Designing a minibinder against ribosomal protein uL6

A glutamine near the start of a target helix is the most distinctive residue of this site: in the starting model, a helix and a strand of the binder converged on it. The target is large ribosomal subunit protein uL6 from Methylobacillus flagellatus, and the binder is a 63-residue miniprotein. All structures and binding outcomes here were computed, with outcomes reflecting predicted interface quality, and none was tested by experiment.

Target sequence: MSRVAKNPVAIPAKVEVVLSSDNIAVSGPLGKLSLPLSGDVAIERDGDNLTFAAASESQHARAMSGTLRSLVFNMVTGVSQGFTRKLTLLGVGYKAQAQGANLNLDLGFSHPVSHKMPDGVTVQTPSPTEIVLTGADKQVVGQVAAQIRAYRAPEPYKGKGVRYADEVVIIKETKKK

Starting design: DIYDYYEYLRPEAFRRGYDQLYFAPTQDDAYLIRLERDGEEYEFYREGSLEEAAEFLEDFLNQ

Predicted complex (target, then binder):
């Protein structure tokens, strides 16, 4: 049983929704997103709300209705408020510098790393150890954040690497008590 | 290639209630896989080939 499928998604005043049999499109101050639809889930608009229901009694259709609601909620949130992921660098000599759509990284390799932002993602480096990624599409922002972190994910002993700012890194050190 | 597995596995993750799937190669011949569901985060580090990492993710999703 899906835990989110029957909760409606509210449509903020500045967000426009265009719903068809095979597509849902949302637009707002921060951009436009669309998602192709399958026949497994029915979406209905009721005033300022979108409701989601499984198109059949199958367990698959019920699970898809909850996922679709979450995706649409993220789309509405993204075009109205946006999504931000922050990364921090820990390590001597590790630094990041945004230059337009490119993020240049020194991560202790024999060569610098350069990563180009996908369309719709803005990168900023407020300090040499901080990276801020912003965009309307939560999936795209999260994927590029994961790619950047993967260049040198935090190691378990001193936590050196690129980490999400809200990440809890478990450090494996022998400490005397 | 990683694009083909990502397109195949993302709908499978959605069917299990995961609204985000991130799949990134590392510099160490490994893959980081991240799934999100209702604000809960699951992360896997898988040494080996792309095919092995994709098979692990598929097995995890089918549990």

That glutamine, Gln139, met binder Tyr6 and Arg10 from the first helix and Leu21 and Tyr22 from the first strand. The strand ran along the target helix toward Gln143 and Gln147, while the binder helix also reached a second target helix, between His60 and Leu71. Binder Glu36 and Glu43 formed salt bridges with target Lys138 and Arg149, respectively. Each mutant was made from the best design so far.

The p.Leu21Phe/p.Arg34Val mutant, compared with the starting design, was predicted to reduce affinity. Binder Leu21 had hydrogen-bonded through its backbone to target Gln139, and Arg34, on the second strand, had rested against target Tyr164 near the like charge of Arg85. The mutant could not be placed reliably, so its contacts offered no explanation, and it was dropped.

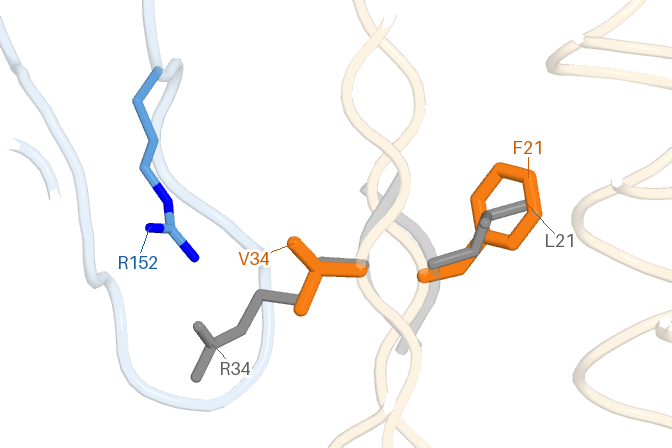
The p.Leu21Phe/p.Arg34Val changes with target Arg152, the old binder laid onto the new pose, with old side chains gray, new ones orange and target residues blue. Dashes in these pictures mark polar contacts in a single prediction; some don't hold up in repeat predictions, and the text doesn't count them.

Consider p.Tyr6Leu/p.Leu9Phe/p.Arg15Glu, all in the binder's first helix. It helped predicted binding. Position 6 gave up its hydrogen bond to target Gln139 and only grazed Gln143, while position 9 made no lasting contact in either form. Glu15 lay against target His60 and Met64, as the arginine had, and binder Asp19 gained a hydrogen bond to target Ser70. An acid may suit this generally basic site better than an arginine, though the changes were not separated. All three were carried forward.

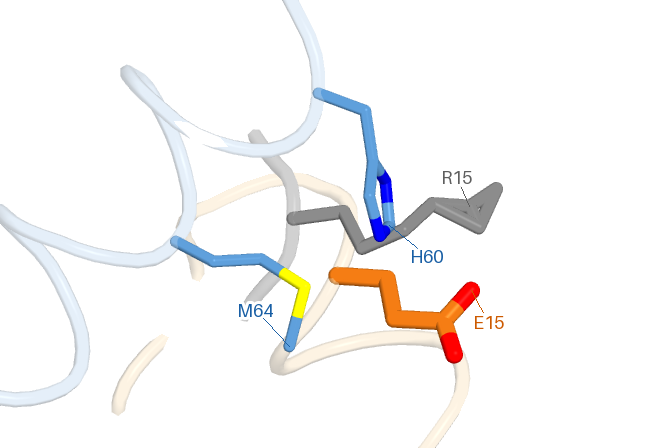
The p.Arg15Glu change with target His60 and Met64.

Modelled engagement of the target by p.Asp19Glu/p.Tyr22Val/p.Glu47Tyr waned sharply. On the first strand, binder Asp19 had hydrogen-bonded to target Ser70 and Asn74, and Tyr22 had covered target Gln139, Gly142, Gln143 and Ala146. Binder Glu47, on the third strand, had no regular partner. A longer acid might overshoot those bonds, and valine might leave the surface over the glycine uncovered, but no trustworthy complex emerged to confirm either idea. The changes were discarded.

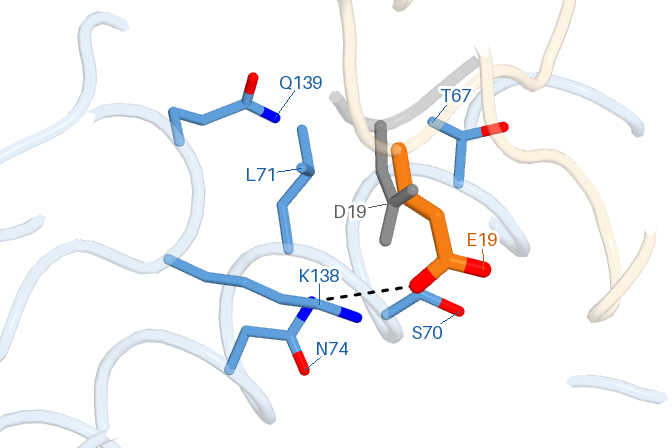
The p.Asp19Glu change with target residues including Ser70, Leu71 and Asn74.

Predicted affinity after p.Phe14Leu/p.Phe23Leu/p.Arg46Val stood above that of the best design so far. In the binder helix, Leu14 kept the ring's contacts with target Thr67 and Leu71 and recovered a backbone hydrogen bond to Thr67 seen at the start. Binder position 23 retained its backbone bond to target Gln143, and third-strand position 46 remained unengaged. Nearby, binder Arg10 went from leaning on target Gln139 to hydrogen-bonding with it, and Glu15 bonded to target His60, although binder Arg34 now also approached target Arg149. Perhaps the smaller leucine let the helix settle better, but the gain belonged to the whole set, which was kept.

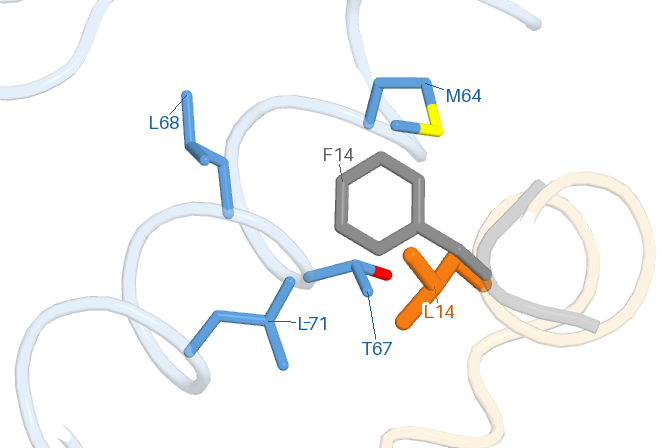
The p.Phe14Leu change with target Met64, Thr67, Leu68 and Leu71.

The computed binding call for p.Leu23Ser/p.Arg34Val was a gain. Binder Ser23 held the same backbone bond to target Gln143 as phenylalanine and leucine had. Val34 gave up most of the contact with target Tyr164 but removed a positive charge from beside target Arg85 and Arg149, plausibly relieving repulsion. Binder Leu32 replaced Tyr22 against target Ala146, and Asp19 settled against target Leu71. Both changes were kept. Since Val34 had also been in the first mutant, suspicion for that loss shifted toward Phe21, although the backgrounds differed.

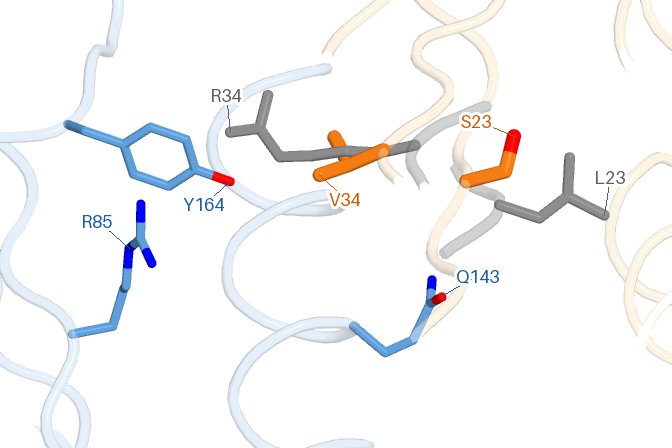
The p.Leu23Ser/p.Arg34Val changes with target Arg85, Gln143 and Tyr164.

Compared with the best design so far, p.Leu14Phe/p.Tyr22Val/p.Ser23Phe was predicted to reduce affinity greatly. Binder Leu14 had nestled among target Met64, Thr67 and Leu71, while Tyr22 and Ser23 had held the target helix around Gln143. The mutant found no dependable binding position and was set aside. Both phenylalanines had been accommodated in earlier designs, so Val22, now present in two large losses, seemed the likeliest cause.

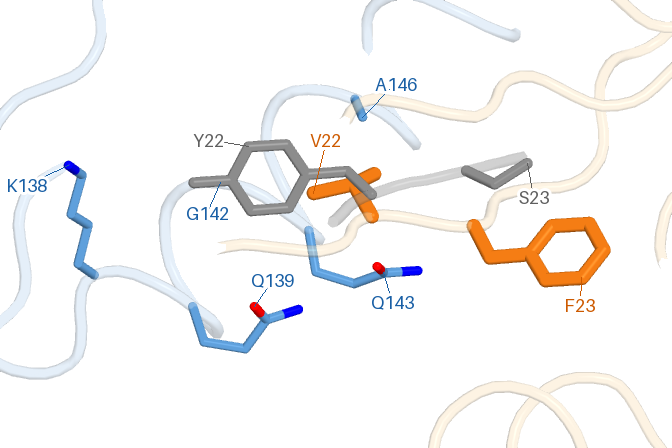
The p.Tyr22Val/p.Ser23Phe changes with target residues including Gln139, Gly142 and Gln143.

Now take p.Ala24Phe/p.Pro25Leu/p.Phe44Gly. It hurt predicted binding badly. On the binder's first strand, Ala24 had sat against target Gln147 and Pro25 had brushed target Ala150; third-strand Phe44 had no consistent target contact. A ring may not fit where the alanine sat, and glycine, a poor strand former, could have loosened the binder's own fold. With the new arrangement uncertain, these remained guesses, and nothing was retained.

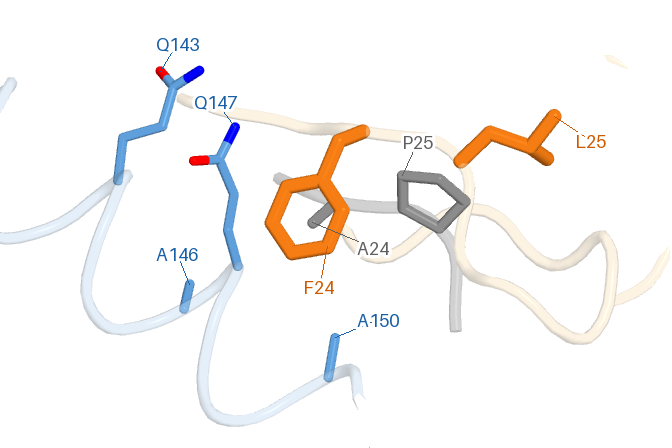
The p.Ala24Phe/p.Pro25Leu changes with target Gln143, Ala146, Gln147 and Ala150.

Predicted engagement by p.Arg10His/p.Gly17Ser/p.Tyr45Met fell steeply. Binder Arg10 had bonded to target Gln139, loop residue Gly17 had skimmed target Thr67, and third-strand Tyr45 had rested on target Ala153. Histidine lacks arginine's reach, and the loop may need backbone angles that favor glycine. The model gave no convincing placement that could distinguish these possibilities, and the mutant was dropped.

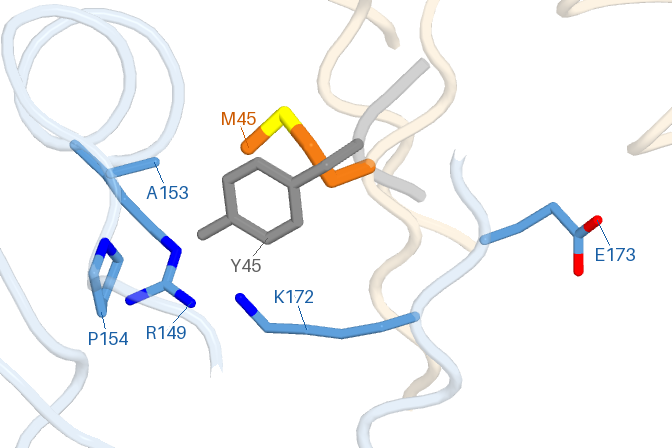
The p.Tyr45Met change with target residues including Ala153, Lys172 and Glu173.

Expected affinity after p.Asp19Gln/p.Tyr22Leu stood far below that of the best design so far. The short acid bonding to target Ser70 and Asn74 became a longer neutral amide, and the flat ring over target Gly142 became a branched aliphatic group. Either could have unseated the binder's first strand, but the new complex was too uncertain to read. Neither change was kept.

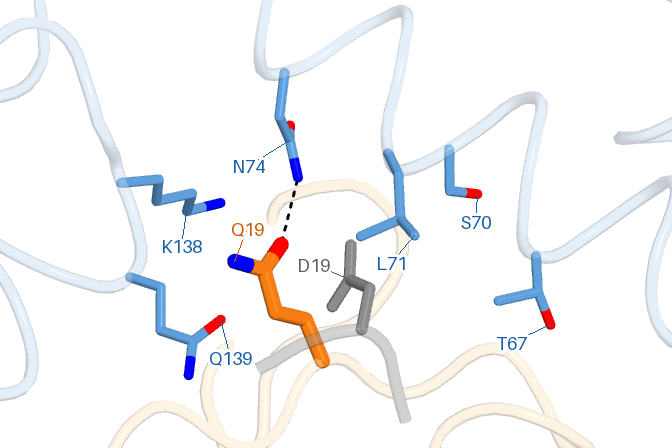
The p.Asp19Gln change with target residues including Ser70, Asn74 and Lys138.

The computed call for p.Gly17Asn/p.Asp19Asn/p.Thr26Ala was a large loss. The binder's loop residues had made only glancing contacts, Gly17 with target Thr67 and Thr26 with target Ala150 and Ala153. Asparagine preserves the size of binder Asp19 but replaces an acceptor oxygen with a donor and removes the charge, so the carboxylate itself may matter. However, Gly17 was lost too, and no reliable pose resulted. This mutant was also left behind.

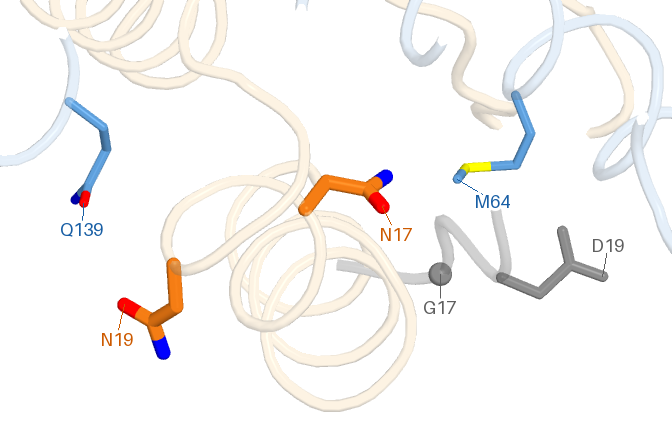
The p.Gly17Asn/p.Asp19Asn changes with target Met64 and Gln139, the old binder laid onto the new pose.

The p.Tyr3Asn/p.Pro25Lys/p.Tyr45Glu mutant was predicted to roughly preserve the affinity of the best design so far. Binder positions 3 and 25 stayed at the fringe of the interface. Glu45 traded the tyrosine's contact with target Ala153 for backbone-to-backbone hydrogen bonds with target Lys172 and Thr174, and binder Glu43 gained contacts with target Arg149 and Tyr164. Against this, binder Glu45 and Glu47 lay near the like charge of target Glu173, and Asp19 lost its bond to target Ser70. The effects may have cancelled, and the changes were not adopted.

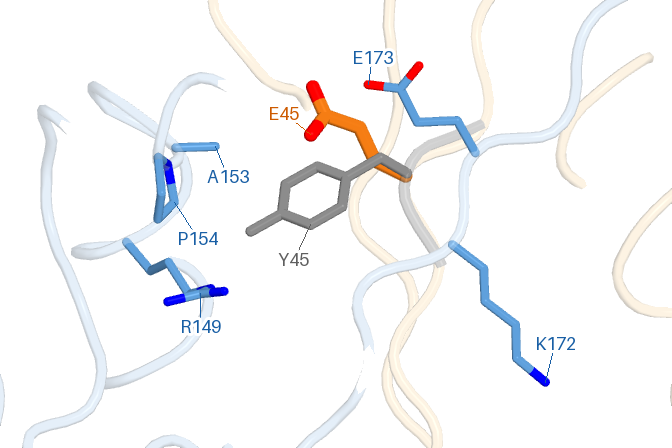
The p.Tyr45Glu change with target residues including Ala153, Lys172 and Glu173.

Let's turn to p.Tyr22His/p.Glu52Asp. It left predicted binding about the same. Binder His22 covered target Gln139, Gly142 and Gln143 as tyrosine had, adding hydrogen bonds to Gln139 and the backbone of Gln143. Position 52, in the binder's second helix, stayed out of contact. Binder Gln20 lost its bond to the backbone of target Gln139, and binder Asp28 and Glu41 came near target Glu155 and Asp166, perhaps offsetting the new bonds. The mutant was not kept, but it suggested that another flat ring could serve at position 22.

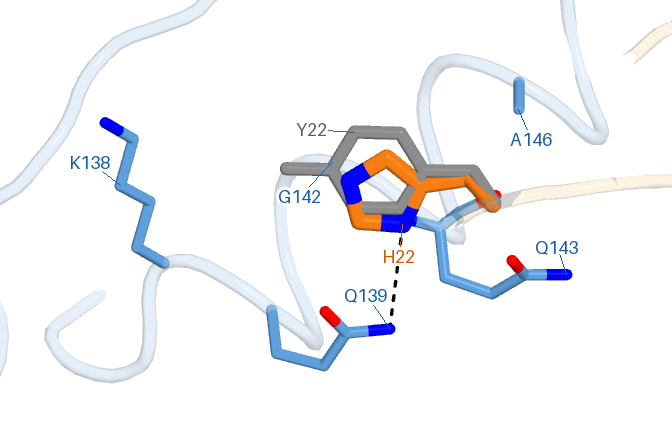
The p.Tyr22His change with target residues including Gln139, Gly142 and Gln143.

Modelled engagement by p.Leu21Phe/p.Glu43Tyr weakened greatly. Binder Phe21 kept the backbone bond to target Gln139. On the third strand, Tyr43 gave up the salt bridge to target Arg149; instead it hydrogen-bonded to target Arg85, lay against Tyr164 and Val168, and paired its backbone with those of Ile170 and Lys172. Meanwhile binder Leu14 lost target Met64 and Leu71, and Asp19 lost its bond to target Ser70. The new contacts apparently did not repay these losses, which could reflect the missing charge, the bulk at position 21, or both. The pair was rejected.

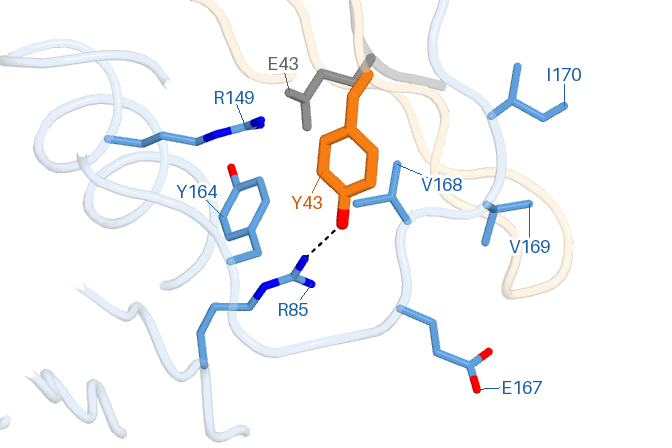
The p.Glu43Tyr change with target residues including Arg85, Arg149, Tyr164 and Val168.

Predicted affinity after p.Arg10Phe/p.Leu21Asn/p.Tyr22His stood far below that of the best design so far. All three binder positions had touched target Gln139, and the mutant could not be positioned with confidence. Because His22 had been tolerated, the other changes were likelier causes: Phe10 cannot make arginine's side-chain hydrogen bond, and Asn21 replaces a hydrophobic group that may support the strand. None was carried forward.

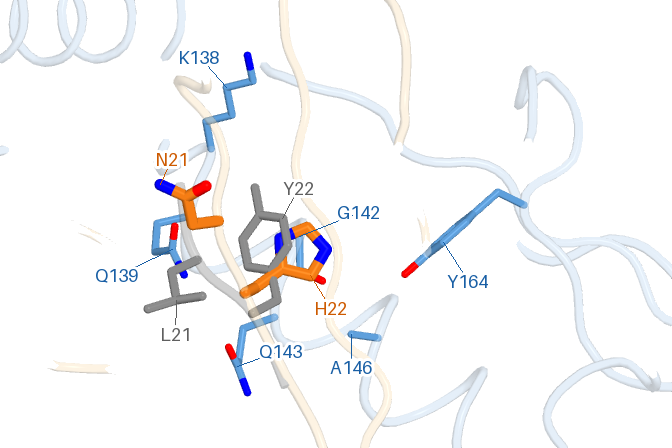
The p.Leu21Asn/p.Tyr22His changes with target residues including Gln139, Gly142 and Gln143.

The best design overall was therefore p.Tyr6Leu/p.Leu9Phe/p.Phe14Leu/p.Arg15Glu/p.Phe23Ser/p.Arg34Val/p.Arg46Val. Its predicted binding was far better than that of the starting design, though the modelled interface carried only moderate confidence.

Final design: DIYDYLEYFRPEALERGYDQLYSAPTQDDAYLIVLERDGEEYEFYVEGSLEEAAEFLEDFLNQ

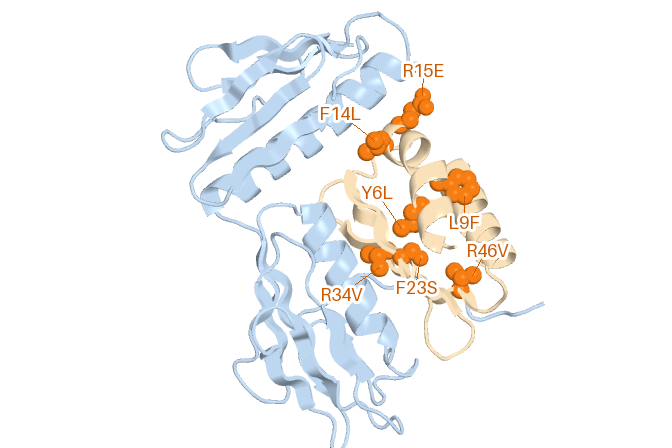
The whole final complex, with the target pale blue, the binder pale orange and side chains that differ from the start as orange spheres.

Against this target, the predictions favor a binder strand whose backbone, at positions 21 and 23, hydrogen-bonds to target Gln139 and Gln143. Along that strand they favor aspartate at 19 for target Ser70 and Asn74, leucine at 21, a flat ring such as tyrosine or histidine at 22 over target Gly142, and small residues at 23 and 24. In the binder helix they favor a long hydrogen-bond donor at 10, leucine at 14 against target Met64 and Leu71, and glutamate at 15 beside target His60. Binder acids at 36, 41 and 43 complement target Lys138, Arg85 and Arg149, respectively, with a neutral residue at binder position 34.

The predictions argue against positive charge near those target arginines, an aliphatic side chain at 22, phenylalanine at 21, and replacing Arg10, Gly17, Asp19 or Glu43 in the binder. These preferences are inferred from changes made in groups, and are best supported where several mutants agreed, as at positions 19, 21 and 22.